# Reshaping a nanobody against YgiN

The nanobody in this series covers a patch of helices, loops and strand on the quinol monooxygenase YgiN from Micrococcales. The surface mixes small nonpolar side chains with a few charges and exposed backbone.

Target sequence: MTVALYAEFTATPGNLERVRTLIDEFAGVVRAEPGNIRFDAHSVEAHPASIFVYELYRDPAAFEAHLAAPAGAVFNRALTDLVEGGGSTLTMLAPVSISL

Starting nanobody: QVQLQESGGGLVQPGGSLRLSCAASGGTFSKAAMSWVRQAPGEGREWVSSISRSGSAIFYADSVKGRFTIARDNVKNTLYLLMDSLKSDDTAVYYCAKQWLDENSRLKIHWGQGTQVTVSS

Backbone model:
Amino acid sequence: MTVALYAEFTATPGNLERVRTLIDEFAGVVRAEPGNIRFDAHSVEAHPASIFVYELYRDPAAFEAHLAAPAGAVFNRALTDLVEGGGSTLTMLAPVSISL
Amino acid sequence: QVQLQESGGGLVQPGGSLRLSCAASGGTFSKAAMSWVRQAPGEGREWVSSISRSGSAIFYADSVKGRFTIARDNVKNTLYLLMDSLKSDDTAVYYCAKQWLDENSRLKIHWGQGTQVTVSS
């Protein structure tokens, strides 16, 4: 019943520090959501401008609430001019071997 | 191809009520989180309210909490904002916004054209 996904986005040249600040601030808000279990942002070591975020939510309703929350709209709007393609790409995950 | 059309705005006195509607076409309404956002003259856009795709999660800005009610009808593909106890500070153009994951898992936002609400004595 948990919802797992990862998000990816790549800062355009000159914007990495701004993107890192934005994701750090957003992560704090997301982690305060009652249904968020994990929101872990990483950069790809070989390509530091590329950000990878692992996300885990208690259930589908928690993820729906996350997508409707106002902080996400603010964050996504701010990313529009700072990342390739103007936004993030989300990939939904199914469990294969996970710890609870 | 995707259109959002707001309606129901108008001129009202303080303490009055209005119901805004946002009609959606294009077939993604039921997949989308929906929001109302407003813009007063000379100001940036201010978020007002959001509702999840199923309606199970609802959010309001502190400035409208208790006075405004967001609702959606996924059969009619229509978003509503019921506005009661209107104040002059509520004067703005009101936009609906649709946010969804497309078939490539990209997060998309689409905006309506806006409807004017004027609260004046």

All structures and changes in binding here come from computation, not from experiment. Numbering runs sequentially along each chain, without an antibody scheme. Each step makes one swap in the incumbent, the best nanobody so far.

## Step 1: F59→I

Problem: What happens when isoleucine replaces this CDR2 phenylalanine?

Solution: The predicted effect is negative, and F59 stays. Its ring lies across target A68, A69 and P70, whereas the variant cannot be placed reliably. A flat ring probably covers these small residues better than a branched chain does.

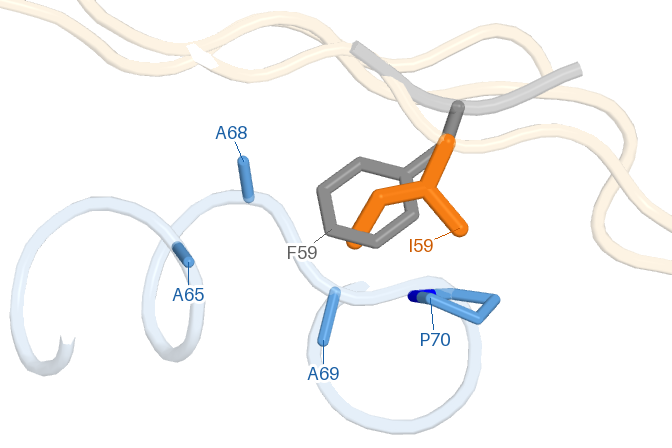
F59→I beside target A65, A68, A69 and P70, with the old side chain gray, the new one orange and target residues blue. Each close-up shows one of several predicted models, with close polar atoms joined by dashes; the discussion ignores those that don't recur across predictions.

## Step 2: S105→T

Problem: Does an added methyl group matter at this CDR3 position?

Solution: The predicted effect is neutral, so the incumbent keeps serine. Both residues hydrogen-bond to the backbone of target L90, partly through their own backbone, which may explain the tolerance. Threonine loses the packing against L90, while binder R106 gains a hydrogen bond to the backbone of target G87.

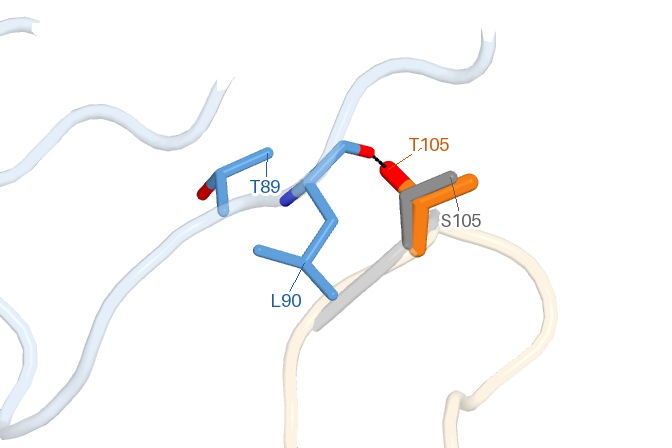
S105→T near target T89 and L90.

## Step 3: R53→N

Problem: How does a short, neutral amide fare in place of this CDR2 arginine?

Solution: It has a negative predicted effect and is dropped. R53 rests against target E64 and forms a salt bridge with it. The asparagine variant has no dependable modelled position, so it is unclear whether losing arginine or introducing asparagine is responsible.

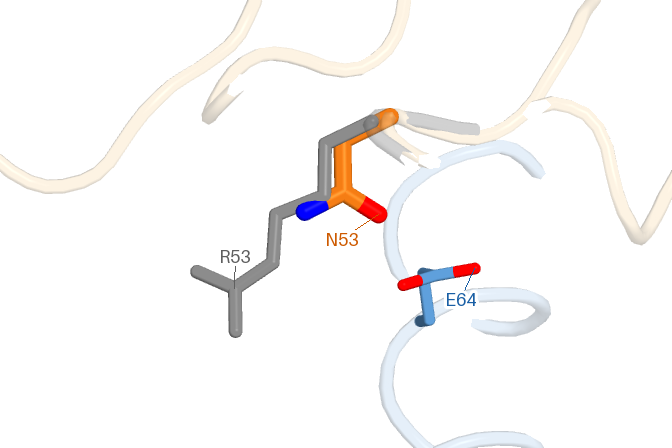
R53→N next to target E64.

## Step 4: L107→A

Problem: What follows from trimming this CDR3 leucine to alanine?

Solution: The effect is predicted to be negative, and leucine remains. L107 only grazes target N76 and S88, yet without it the binding arrangement becomes uncertain. Those light contacts hardly explain the result, though nonpolar bulk may be useful here.

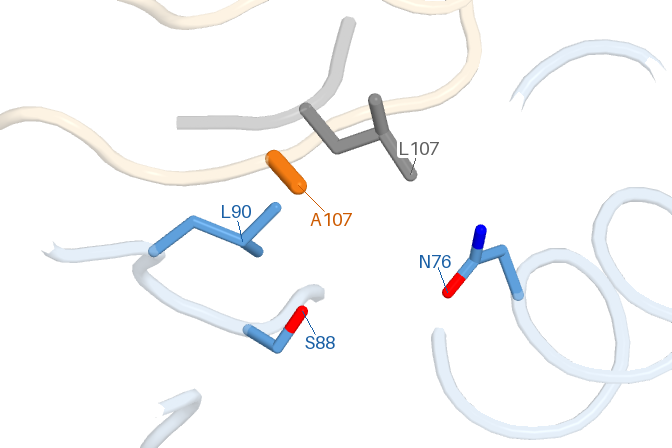
L107→A with target N76, S88 and L90.

## Step 5: K108→R

Problem: Does exchanging one basic residue for another in CDR3 change anything?

Solution: The predicted effect is positive, and R108 enters the incumbent. Neither lysine nor arginine holds a consistent contact with the target in this comparison, and binder S105 loses its packing against target L90. The contacts do not account for the gain.

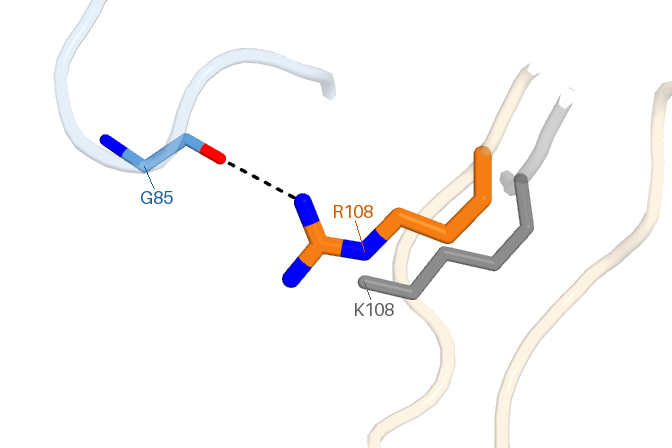
K108→R with target G85.

## Step 6: A33→V

Problem: What does enlarging this CDR1 alanine to valine do?

Solution: The predicted effect is strongly negative, so A33 is retained. Its methyl group sits against target A68, while the valine variant yields no trustworthy complex. This incumbent may accommodate the branched side chain poorly.

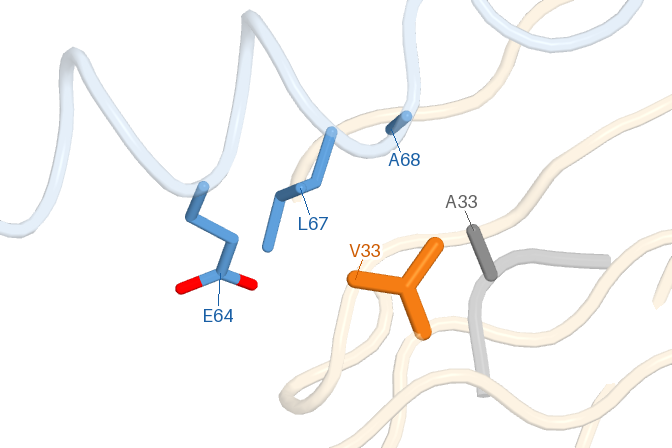
A33→V near target E64, L67 and A68.

## Step 7: L107→W

Problem: How does CDR3 respond to a large aromatic residue here?

Solution: The swap brings a positive predicted effect and is carried forward. In the incumbent, L107 touches target L90 and shares a backbone hydrogen bond with target S88. Tryptophan keeps both and also reaches target L67 and N76. Binder Q99 trades its hydrogen bond to the L67 backbone for contact with target A73.

Taken with the alanine result, this suggests that a larger side chain better spans the target's helices and strand.

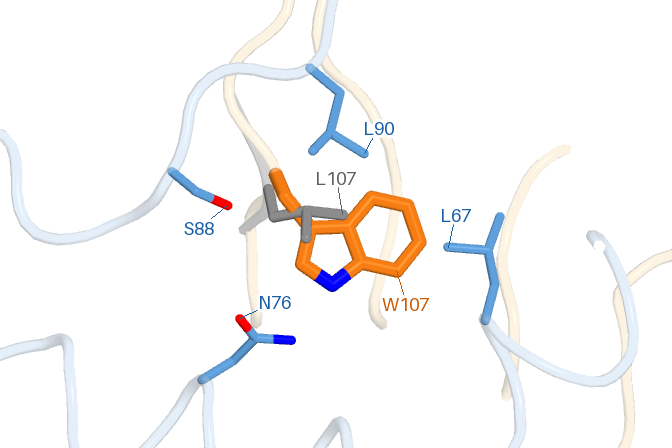
L107→W among target L67, N76, S88 and L90.

## Step 8: S52→H

Problem: What is the result of putting histidine in place of this CDR2 serine?

Solution: A large negative effect is predicted, and serine stays. S52 nestles against target E64 and hydrogen-bonds to it. The variant's placement is unresolved, but a ring plausibly needs more room than the small hydroxyl does.

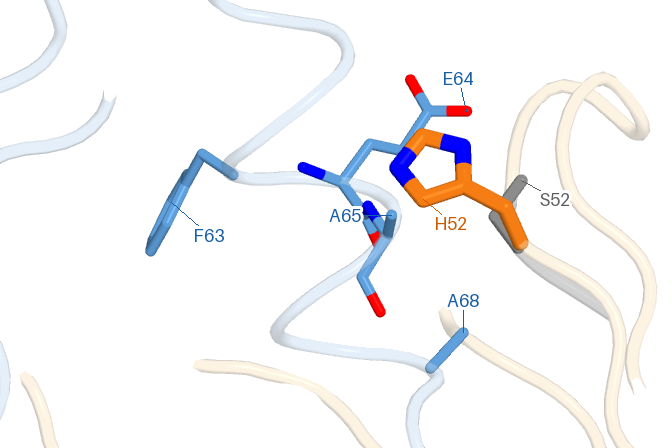
S52→H, overlaid on the incumbent's pose, with target F63, E64, A65 and A68.

## Step 9: Q99→V

Problem: What happens when this CDR3 glutamine becomes valine?

Solution: The incumbent stands, as the predicted effect is strongly negative. Q99 contacts target A73 and hydrogen-bonds to target N76, and no reliable arrangement emerges with valine. Being shorter and nonpolar, valine probably lacks both the reach and the chemistry for this position.

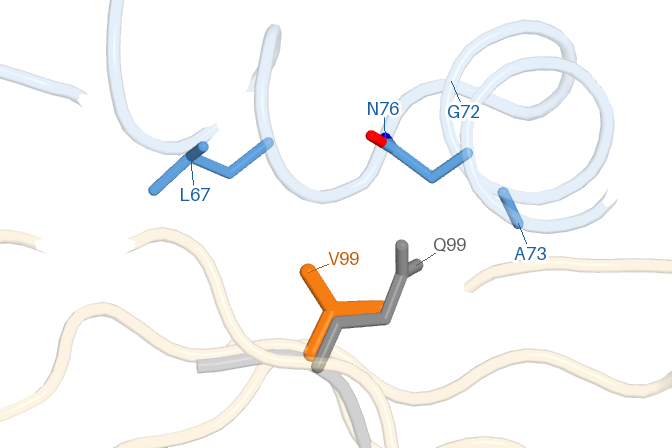
Q99→V with target L67, G72, A73 and N76.

## Step 10: S52→D

Problem: How does aspartate compare with serine at this CDR2 site?

Solution: Its predicted effect is sharply negative, leaving S52 in place. Serine donates a hydrogen bond to target E64, whereas aspartate would bring a like charge toward it. Repulsion is only an inference, since the variant has no settled position. Both replacements suggest a need for a small, neutral donor.

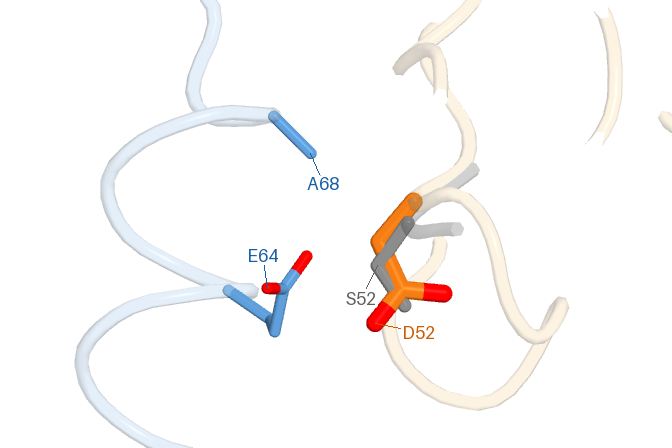
S52→D beside target E64 and A68.

## Step 11: A33→V

Problem: What does this CDR1 swap do in the present incumbent?

Solution: This time the predicted effect is positive, and V33 is adopted. Valine keeps alanine's contact with target A68 and adds target L67. Binder I109 gains contact with target R77, although binder S52 and S54 each lose a hydrogen bond to target E64, and binder R53 stops resting against it.

The only sequence difference from step 6 is binder W107. It also touches target L67 and may seat the nanobody so that valine fits.

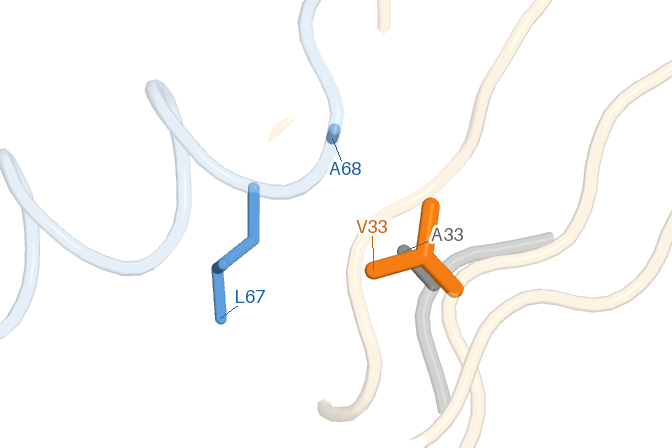
A33→V next to target L67 and A68.

## Step 12: S50→W

Problem: What comes of replacing this CDR2 serine with tryptophan?

Solution: The predicted effect is large and negative, so the swap is discarded. S50 hydrogen-bonds to the backbone of target A68, while the variant cannot be positioned with confidence. So close to the target's main chain, there is probably too little space for a double ring.

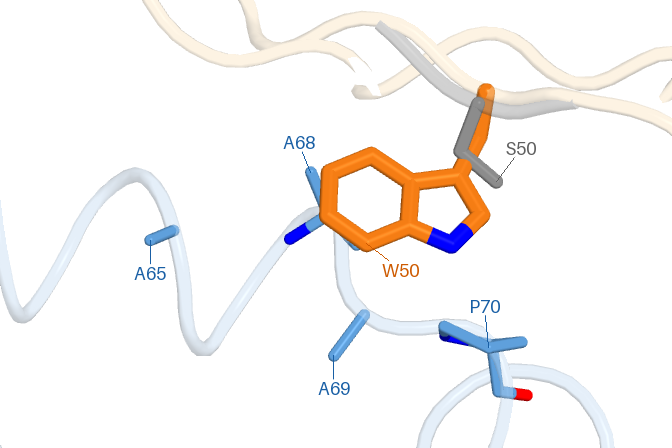
S50→W, overlaid on the incumbent's pose, with target A65, A68, A69 and P70.

## Step 13: I109→E

Problem: How does an acidic residue fare in place of this CDR3 isoleucine?

Solution: Glutamate has a positive predicted effect and joins the incumbent. Like isoleucine it lies against target R77, but it adds a salt bridge, a likely source of the gain. Elsewhere, binder R53 gains packing and a backbone hydrogen bond with target E64, while binder S50 and Q99 lose their hydrogen bonds to target A68 and N76, respectively.

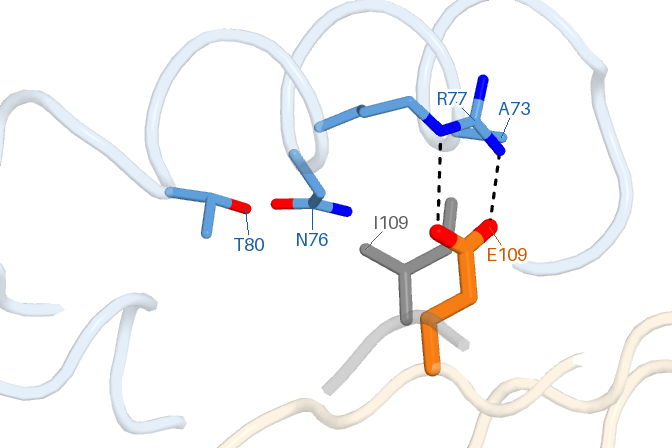
I109→E with target A73, N76, R77 and T80.

## Step 14: R53→D

Problem: What does reversing the charge at this CDR2 position do?

Solution: The effect is predicted to be strongly negative, and aspartate is rejected. Arginine's salt bridge, packing and backbone hydrogen bond with target E64 give way to two neighbouring acids, which presumably repel. Binder S52 and S54 gain hydrogen bonds to E64, but binder R106 loses contacts with target E84, G87 and T89.

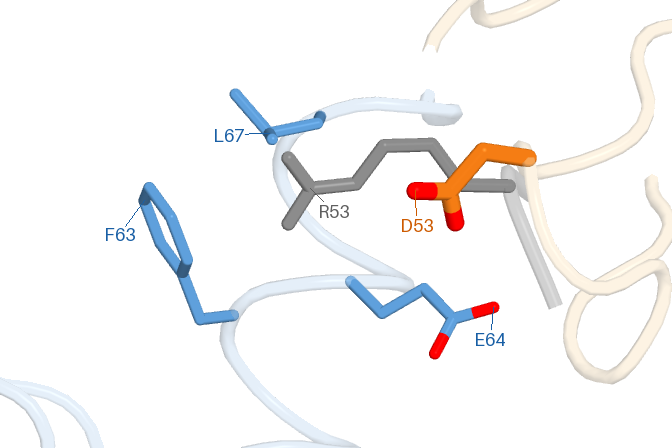
R53→D near target F63, E64 and L67.

## Step 15: R53→A

Problem: What if the same arginine is cut back to alanine?

Solution: The predicted effect is positive, and A53 is kept. Alanine gives up the salt bridge and only brushes target E64, but binder S52 and S54 gain hydrogen bonds to that glutamate. Binder Q99 loses contact with target A73.

Alanine may let the serines engage E64 without the repulsion that aspartate brings. Asparagine's negative result, in an earlier background, shows that simply removing arginine is not always enough.

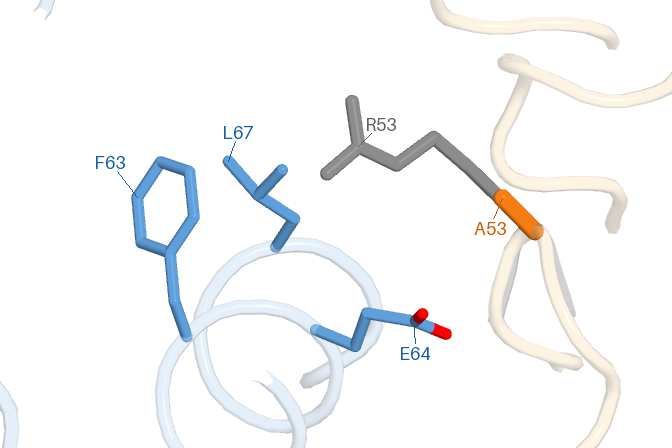
R53→A near target F63, E64 and L67.

## Step 16: A57→P

Problem: How does proline compare with alanine at this CDR2 position?

Solution: A negative effect is predicted, so A57 remains. Either residue touches target A65, but with proline, binder S56 loses its hydrogen bond to target E64 and binder F59 loses contact with A65. Binder Q99 does regain target A73. Proline's constrained backbone may shift its neighbours in the loop.

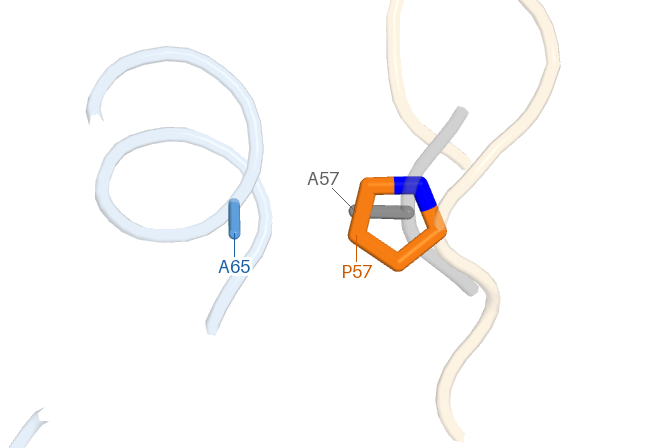
A57→P beside target A65.

## What this target wants from a binder

The best design overall carries A33→V + R53→A + L107→W + K108→R + I109→E, and its predicted binding is far better than that of the start.

Final nanobody: QVQLQESGGGLVQPGGSLRLSCAASGGTFSKAVMSWVRQAPGEGREWVSSISASGSAIFYADSVKGRFTIARDNVKNTLYLLMDSLKSDDTAVYYCAKQWLDENSRWREHWGQGTQVTVSS

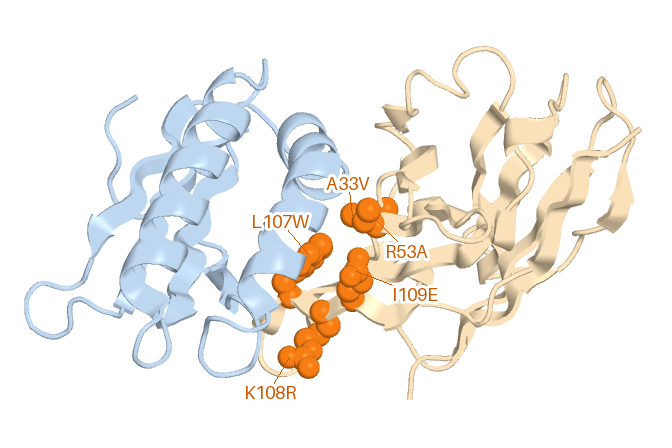
The whole final complex, with the target pale blue, the binder pale orange and side chains that differ from the start as orange spheres.

Around target E64, the predictions favor small hydrogen-bond donors at binder S52, S54 and S56, with alanine at 53. Over the nonpolar residues from target A65 to P70, they favor a fitted cover of binder V33, framework W47, A57 and aromatic F59. Valine at 33 is favored only in the background containing W107.

In CDR3, the predictions favor a large aromatic at 107, reaching target L67 and N76, and glutamine over valine at 99. Binder L101 covers target L90, while S105 through R108 hydrogen-bond to the target backbone between E84 and L90. Glutamate is preferred to isoleucine at 109, although its salt bridge to target R77 is not among the final model's main contacts.

The predictions argue against acids at binder positions 52 and 53, bulky rings at 50 and 52, proline at 57, and smaller side chains at 59 and 107. Each preference is best read in its sequence context, since one swap can reverse the predicted effect of another.